The target is a DUF995 domain-containing protein from a Gammaproteobacteria bacterium.

Target sequence: MLKTVTVSIFTVALFSTAMQTAWADTALSGNEIKQVISGNTAVGHRPKKASKEYLTKSILIQTYFKVNNQLVERGLDARGSPFPAHGSWRVKKNKLCFTYSDSIRKSGKEMCRKVIRKDDGTYEILRKGKVKRVWKEILPGNPHNLE

Starting minibinder sequence: MSELKKLDFVSSKTYELSGGASITVYYTEKNNVVVKLKTSEGVFFYDNRGIAIASSEDDSYKVEDIEVDKDNVPSDEDQVEDLMLWILDRMDID

Backbone model:
Amino acid sequence: MLKTVTVSIFTVALFSTAMQTAWADTALSGNEIKQVISGNTAVGHRPKKASKEYLTKSILIQTYFKVNNQLVERGLDARGSPFPAHGSWRVKKNKLCFTYSDSIRKSGKEMCRKVIRKDDGTYEILRKGKVKRVWKEILPGNPHNLE
Amino acid sequence: MSELKKLDFVSSKTYELSGGASITVYYTEKNNVVVKLKTSEGVFFYDNRGIAIASSEDDSYKVEDIEVDKDNVPSDEDQVEDLMLWILDRMDID
Repeated sequence: MLKTVTVSIFTVALFSTAMQTAWADTALSGNEIKQVISGNTAVGHRPKKASKEYLTKSILIQTYFKVNNQLVERGLDARGSPFPAHGSWRVKKNKLCFTYSDSIRKSGKEMCRKVIRKDDGTYEILRKGKVKRVWKEILPGNPHNLE
Repeated sequence: MSELKKLDFVSSKTYELSGGASITVYYTEKNNVVVKLKTSEGVFFYDNRGIAIASSEDDSYKVEDIEVDKDNVPSDEDQVEDLMLWILDRMDID
């Protein structure tokens, strides 16, 4: 009768002791950014710690980064109604740059961000050290059929 | 092709933003909305789906002259809050 899982417990404990608790957040290179997002869908939101009264919550934002450097994005409101957005993306040096084509500003404004991989598997999208968006999940392909 | 129409706004609420920017929500009696974003670079108007519909360099463009899709639907308070968050995210405003 083999009811002892002591070997498994010791293995887990040793592995946990040697775990990567000291791993720092990693700024992604341009090639790493492409590998994460190209052909895939980022699911995220704005950070919840905004200081304004009306910014006490966040909305779900889904962004499909097409391999042809186009993007399709939607926000979902509290009733699940979409806010549509379209644009383009590119990697410039070690930053993700994107432009929304449905802006009425002339030529749209290109916005460039650092991408930081967190130790919990999420990503932070930064402008000059300030988190502008969090990606909680990267979905292979376009499972939500954004277009 | 969607038809455009002007709306009759009866109230508004303004929220002050960082850097001297502001966002104003204009309401009809039936809660159709238009959103005005005022920045140092210009003034921008959005419909209830967050689509930019007008802009100007200064604050001279009147909301009464804004035309929206005639199928513009009412928004409730939670949807308006989400609309503002969406607009601010796209405009890179805190």

Every structure and binding outcome described here is a computational prediction, not a measurement.

## Mutant 1: D47->N

The substitution D47->N, in a binder loop, is expected to help binding. Neither side chain keeps a steady contact with the target, so the effect is probably indirect. Nearby, binder R49 gains hydrogen bonds to the backbone of target S81 and P82, perhaps freed by the loss of a neighboring negative charge. Binder M91 adds a backbone hydrogen bond to target R105, while binder E41 loses its salt bridge to target K109. This mutant becomes the working design.

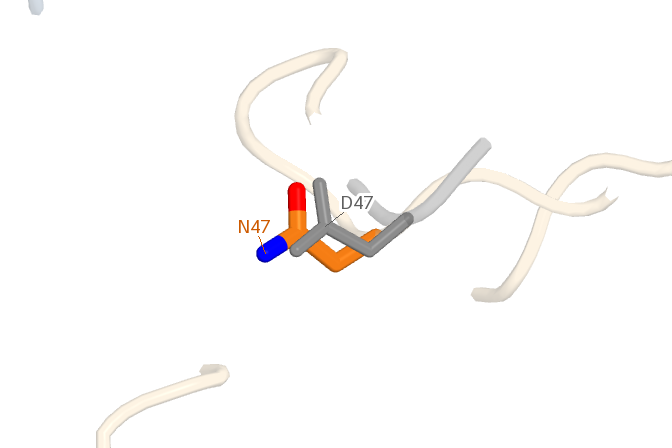
D47->N is shown with no target residue near enough to draw; in close-ups, the old side chain is gray, the new one orange and target residues blue. Throughout, dashed lines are the polar contacts of just the one model drawn; the text goes by what most predictions agree on, which may be fewer bonds.

## Mutant 2: W86->M, D89->N, I93->L

Together, W86->M and D89->N in the binder's helix and I93->L in its tail are expected to hurt greatly. The mutant cannot be placed reliably on the target. In the working design, W86 lies across target I59, I61, F83 and their neighbors, and binder D89 forms salt bridges with target R46 and R133. Losing the broad ring or the charge could explain the result, though neither is tested alone here.

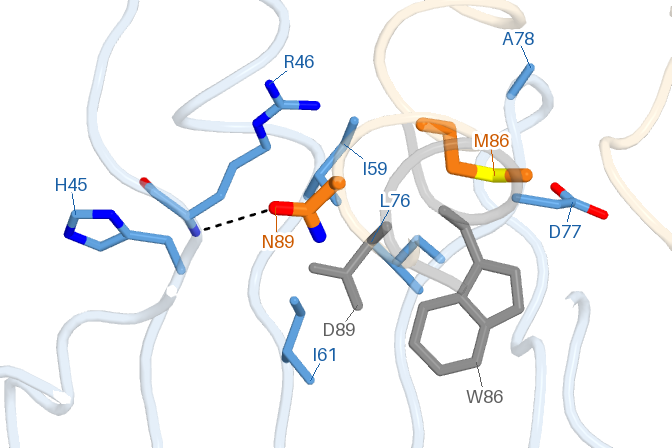
W86->M and D89->N are shown with target residues including R46, I59 and I61.

## Mutant 3: D92->Q

On its own, D92->Q in the binder's tail is expected to hurt severely. The aspartate pairs with target R127 and K132, whereas the glutamine version has no dependable binding mode. Glutamine is longer and uncharged, which suggests that this basic patch needs more than a polar group. The working design keeps D92.

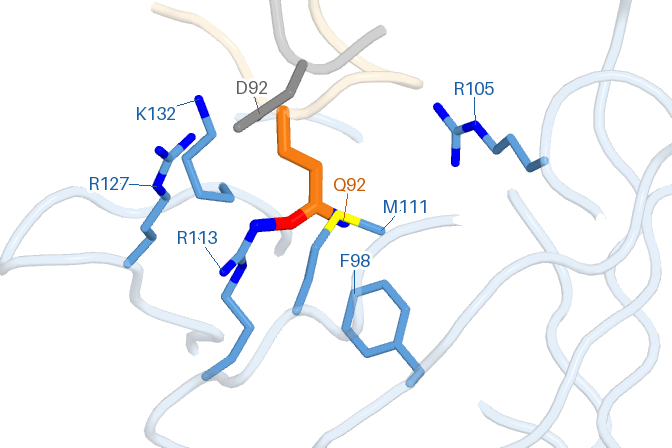
D92->Q is shown with target residues including M111, R113, R127 and K132.

## Mutant 4: Q79->N, R90->S, I93->W

Combining Q79->N and R90->S in the helix with I93->W in the tail is expected to hurt badly. Beforehand, binder Q79 hydrogen-bonds to target D77, binder R90 engages target E73 and Y100, and binder I93 makes a backbone hydrogen bond to target R46. Shorter side chains at 79 and 90 may fall short of their partners, and tryptophan may crowd the tail, but the new complex is too uncertain to tell. None is kept.

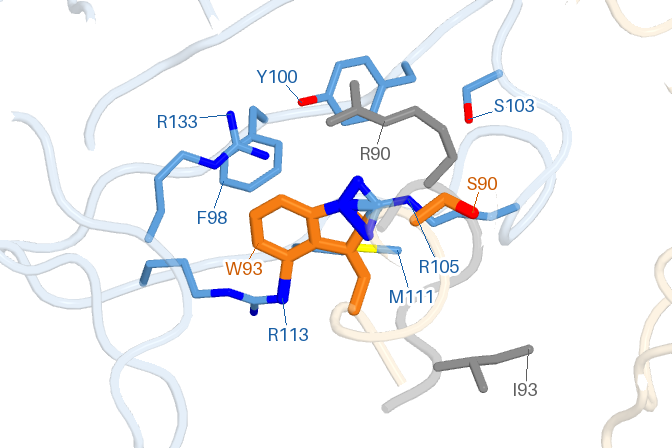
R90->S and I93->W appear with target residues including Y100, M111 and R133.

## Mutant 5: L17->V, D82->S

The pair L17->V, in the first strand, and D82->S, in the helix, is expected to help. Binder V17 no longer reaches target Y54. Binder S82 gives up the aspartate's salt bridge to target K57 and its contact with I59, but still rests against target D77 and F83 and hydrogen-bonds to the A78 backbone. Binder L85 gains packing against target S58 and I59, while binder R49 loses its bonds to target D77, S81 and P82.

A small neutral residue may sit more comfortably than an acid beside target D77, although the two substitutions cannot be separated. Both enter the working design.

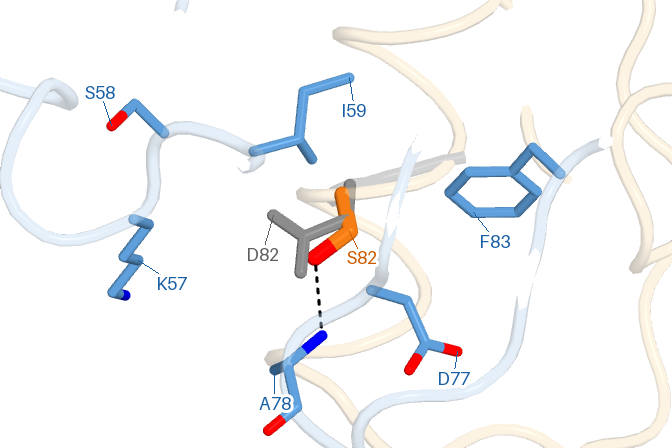
D82->S is shown with target residues including K57, D77, A78 and F83.

## Mutant 6: Q79->A, S82->V

Making Q79->A and S82->V on adjacent helix turns is expected to hurt considerably. Binder A79 loses the glutamine's hydrogen bond to target D77 and only grazes target A78. Binder V82 touches target I59 and D77, but lacks the hydrogen bond to the target A78 backbone that both serine and aspartate make. The loss of either polar link may contribute, and the working design retains Q79 and S82.

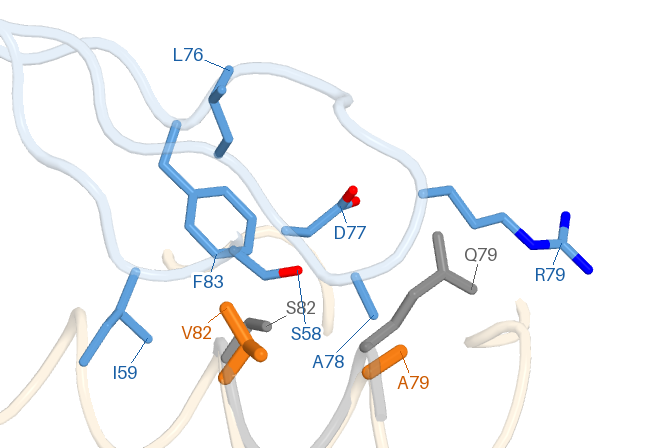
Q79->A and S82->V appear with target residues including I59, D77, A78 and R79.

## Mutant 7: E41->D, Q79->E, M91->F

The loop substitution E41->D, with Q79->E and M91->F in the helix, is expected to make little difference. Binder D41 trades a salt bridge with target R105 for a backbone hydrogen bond. Binder E79 stays against target R79 but brings a negative charge close to target D77, and binder F91 loses the methionine's hold on target R105. Gains elsewhere, including binder W86 against target P84, may offset these costs. The working design is unchanged.

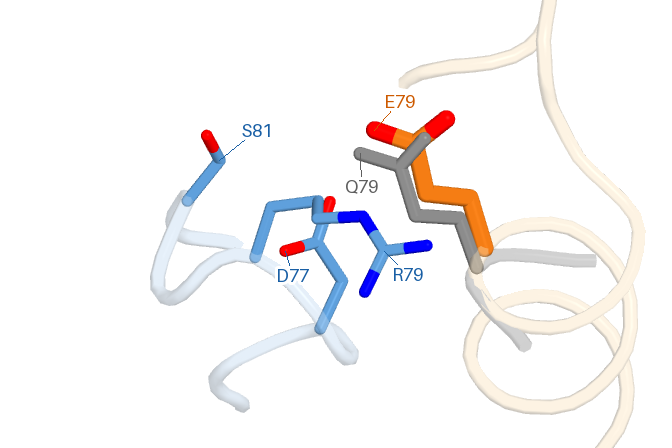
Q79->E is shown with target D77, R79 and S81.

## Mutant 8: W86->Q, L88->D

In the helix, W86->Q and L88->D are together expected to hurt sharply. No trustworthy complex emerges. Glutamine probably cannot cover the largely nonpolar surface around target I59, F83 and A85 as tryptophan does. Binder L88 only brushes target R46, but aspartate is a poor helix former and may add to the damage. Both substitutions are discarded.

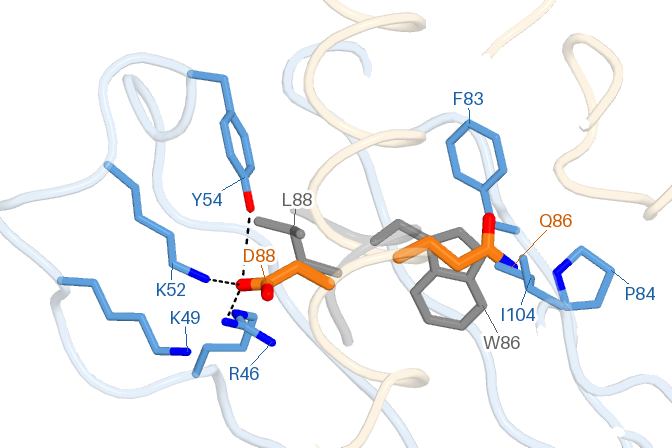
W86->Q and L88->D appear with target residues including R46, F83 and P84.

## Mutant 9: Y61->L, V63->P, M91->F

The loop substitutions Y61->L and V63->P, joined by M91->F at the helix end, are expected to help. Neither loop position has a lasting target contact before or after. Binder F91 lies against target R105, though without the methionine's backbone hydrogen bond. Binder W86 exchanges target I61 for P84, and binder D92 gains a backbone hydrogen bond to target K132.

The contacts do not readily explain the gain, since the same W86 and D92 changes occur in mutant 7. Proline may stiffen the loop, but no substitution is isolated. All three pass into the working design.

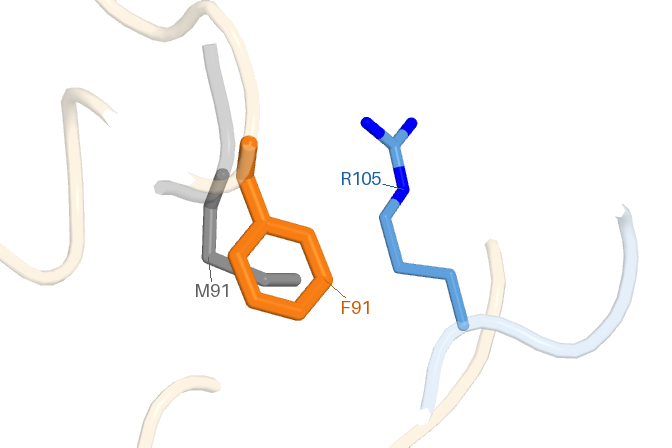
M91->F is shown with target R105.

## Mutant 10: L88->Y, D89->F

Introducing L88->Y and D89->F into the helix is expected to hurt greatly. The binder's position on the target becomes uncertain. Its D89 normally bridges target R46 and R133, which phenylalanine cannot do, and adjacent aromatic rings may also be too bulky for this site. The working design keeps L88 and D89.

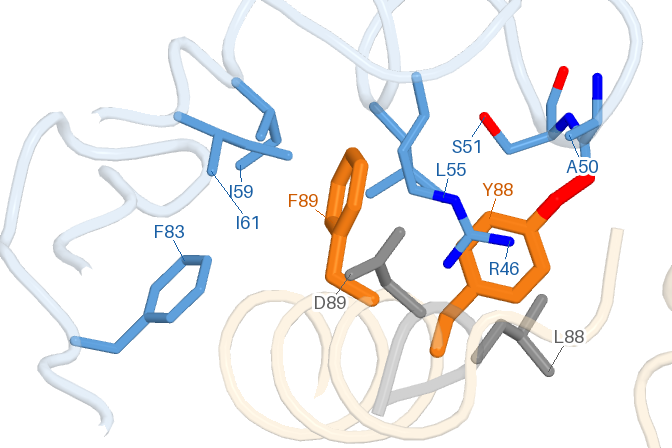
L88->Y and D89->F appear with target residues including R46, L55 and I59.

## Mutant 11: F44->M, L85->K, F91->L

As a set, F44->M in the fourth strand and L85->K and F91->L in the helix are expected to hurt severely. The prediction settles on no reliable arrangement. In the working design, L85 nestles among target R46, L55, S58 and I59, so lysine would put a positive charge beside an arginine and nonpolar side chains. Removing the binder's F44 and F91 rings from target R105 may also matter. None is carried forward.

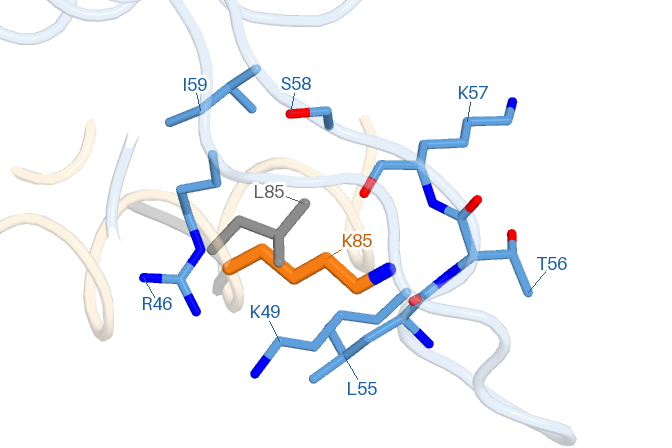
L85->K is overlaid on the working design's pose, with target residues including R46, L55, S58 and I59.

## Mutant 12: S82->D, L88->A, R90->Q

The helix substitutions S82->D, L88->A and R90->Q are expected to hurt substantially. Without a credible new complex, only the old contacts offer clues. Glutamine cannot keep binder R90's salt bridge to target E73, alanine removes most of the L88 side chain, and binder D82 returns an acid beside target D77. Earlier designs dock with D82, so that reversal is unlikely to be the whole cause. The working design stands.

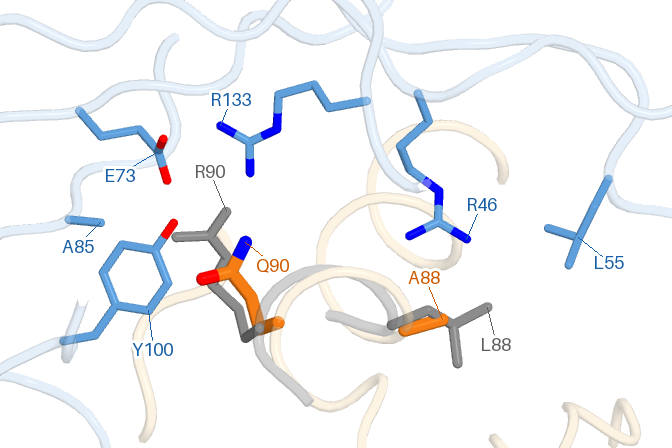
R90->Q and L88->A are overlaid on the working design's pose, with target residues including R46, L55, E73 and Y100.

## Mutant 13: E41->Q, F44->Y, D89->N

Spread over loop, strand and helix, E41->Q, F44->Y and D89->N are expected to hurt badly. Binder Q41 loses the salt bridges to target R105 and K109. Binder Y44 merely skims target R105, where phenylalanine lies against both I104 and R105. Binder N89 offers a hydrogen bond to target R133 in place of salt bridges to R46 and R133. Weaker charge pairing is a plausible cause, alongside the lost packing, and the set is dropped.

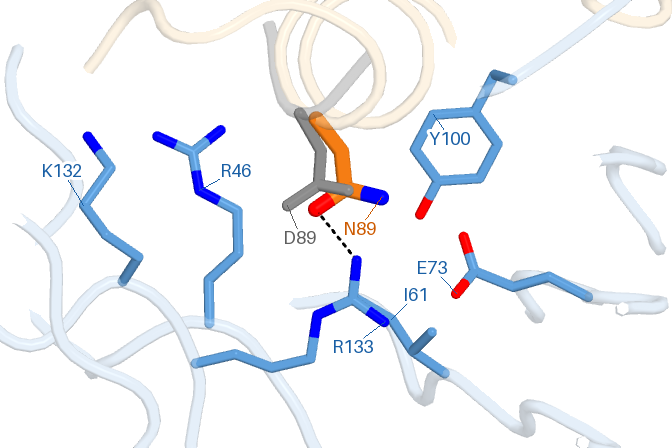
D89->N is shown with target residues including R46, E73 and R133.

## Mutant 14: W86->Y

The single helix substitution W86->Y is expected to hurt greatly. Tyrosine still contacts target I59, G75 and F83, and adds hydrogen bonds to target E73 and the F83 backbone. However, it leaves target R74, P84 and A85, and binder R90 switches its salt bridge from target E73 to D102. The new hydrogen bonds apparently cannot replace the coverage of the larger ring, so W86 stays.

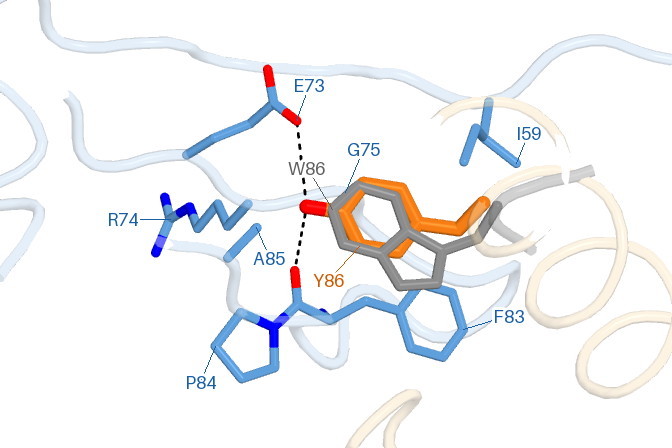
W86->Y is shown with target I59, E73, R74, G75, F83, P84 and A85.

## Mutant 15: L88->N

By itself, L88->N in the helix is expected to hurt severely. The mutant has no well-defined bound position, although the leucine only lightly touches target R46 and L55. Such slight contacts do not explain so large an effect. Leucine may instead support the helix or its packing within the binder, which would also fit the poor results of the mutants carrying aspartate, tyrosine or alanine here. L88 is retained.

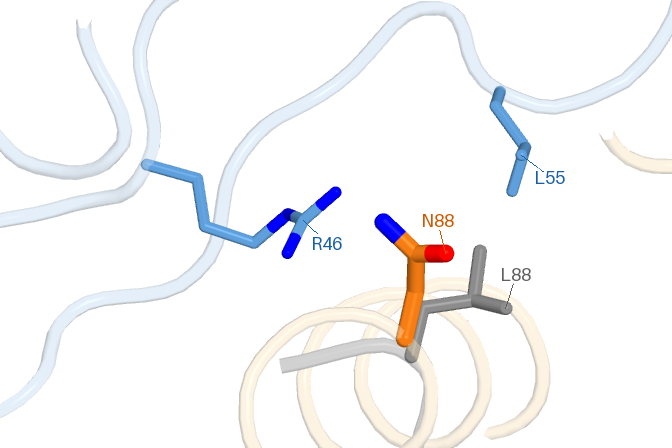
L88->N is overlaid on the working design's pose, with target R46 and L55.

## The resulting design

The best design overall is mutant 9, which carries L17->V, D47->N, Y61->L, V63->P, D82->S and M91->F. It is predicted to bind far better than the starting design.

Final sequence: MSELKKLDFVSSKTYEVSGGASITVYYTEKNNVVVKLKTSEGVFFYNNRGIAIASSEDDSLKPEDIEVDKDNVPSDEDQVESLMLWILDRFDID

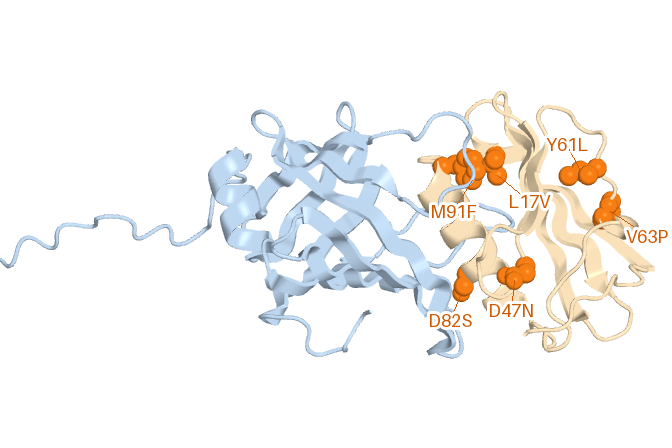
The final complex is shown with the target pale blue, the binder pale orange and the side chains that differ from the start as orange spheres.

The predictions favor a binder helix with a nonpolar center and acidic residues around it. Binder position 86 needs tryptophan's broad ring over target I59, F83 and A85, with L85 packing alongside. Position 92 needs an acid facing target R113, R127 and K132, and position 88 favors leucine despite its slight contact. Single substitutions support the preferences at 86, 88 and 92.

Less directly, the combined substitutions favor binder D89 against target R46 and R133, binder E41 against target R105 and K109, and binder R90 against target E73. Phenylalanines at binder positions 44 and 91 appear to suit target R105, while the binder's neutral, hydrogen-bonding Q79 and S82 suit target D77 and A78. The changes to avoid, according to the predictions, are shrinking the binder's W86, neutralizing the acids that face basic patches, stripping the polar groups from 79 and 82, and placing polar or charged side chains at 85 or 88.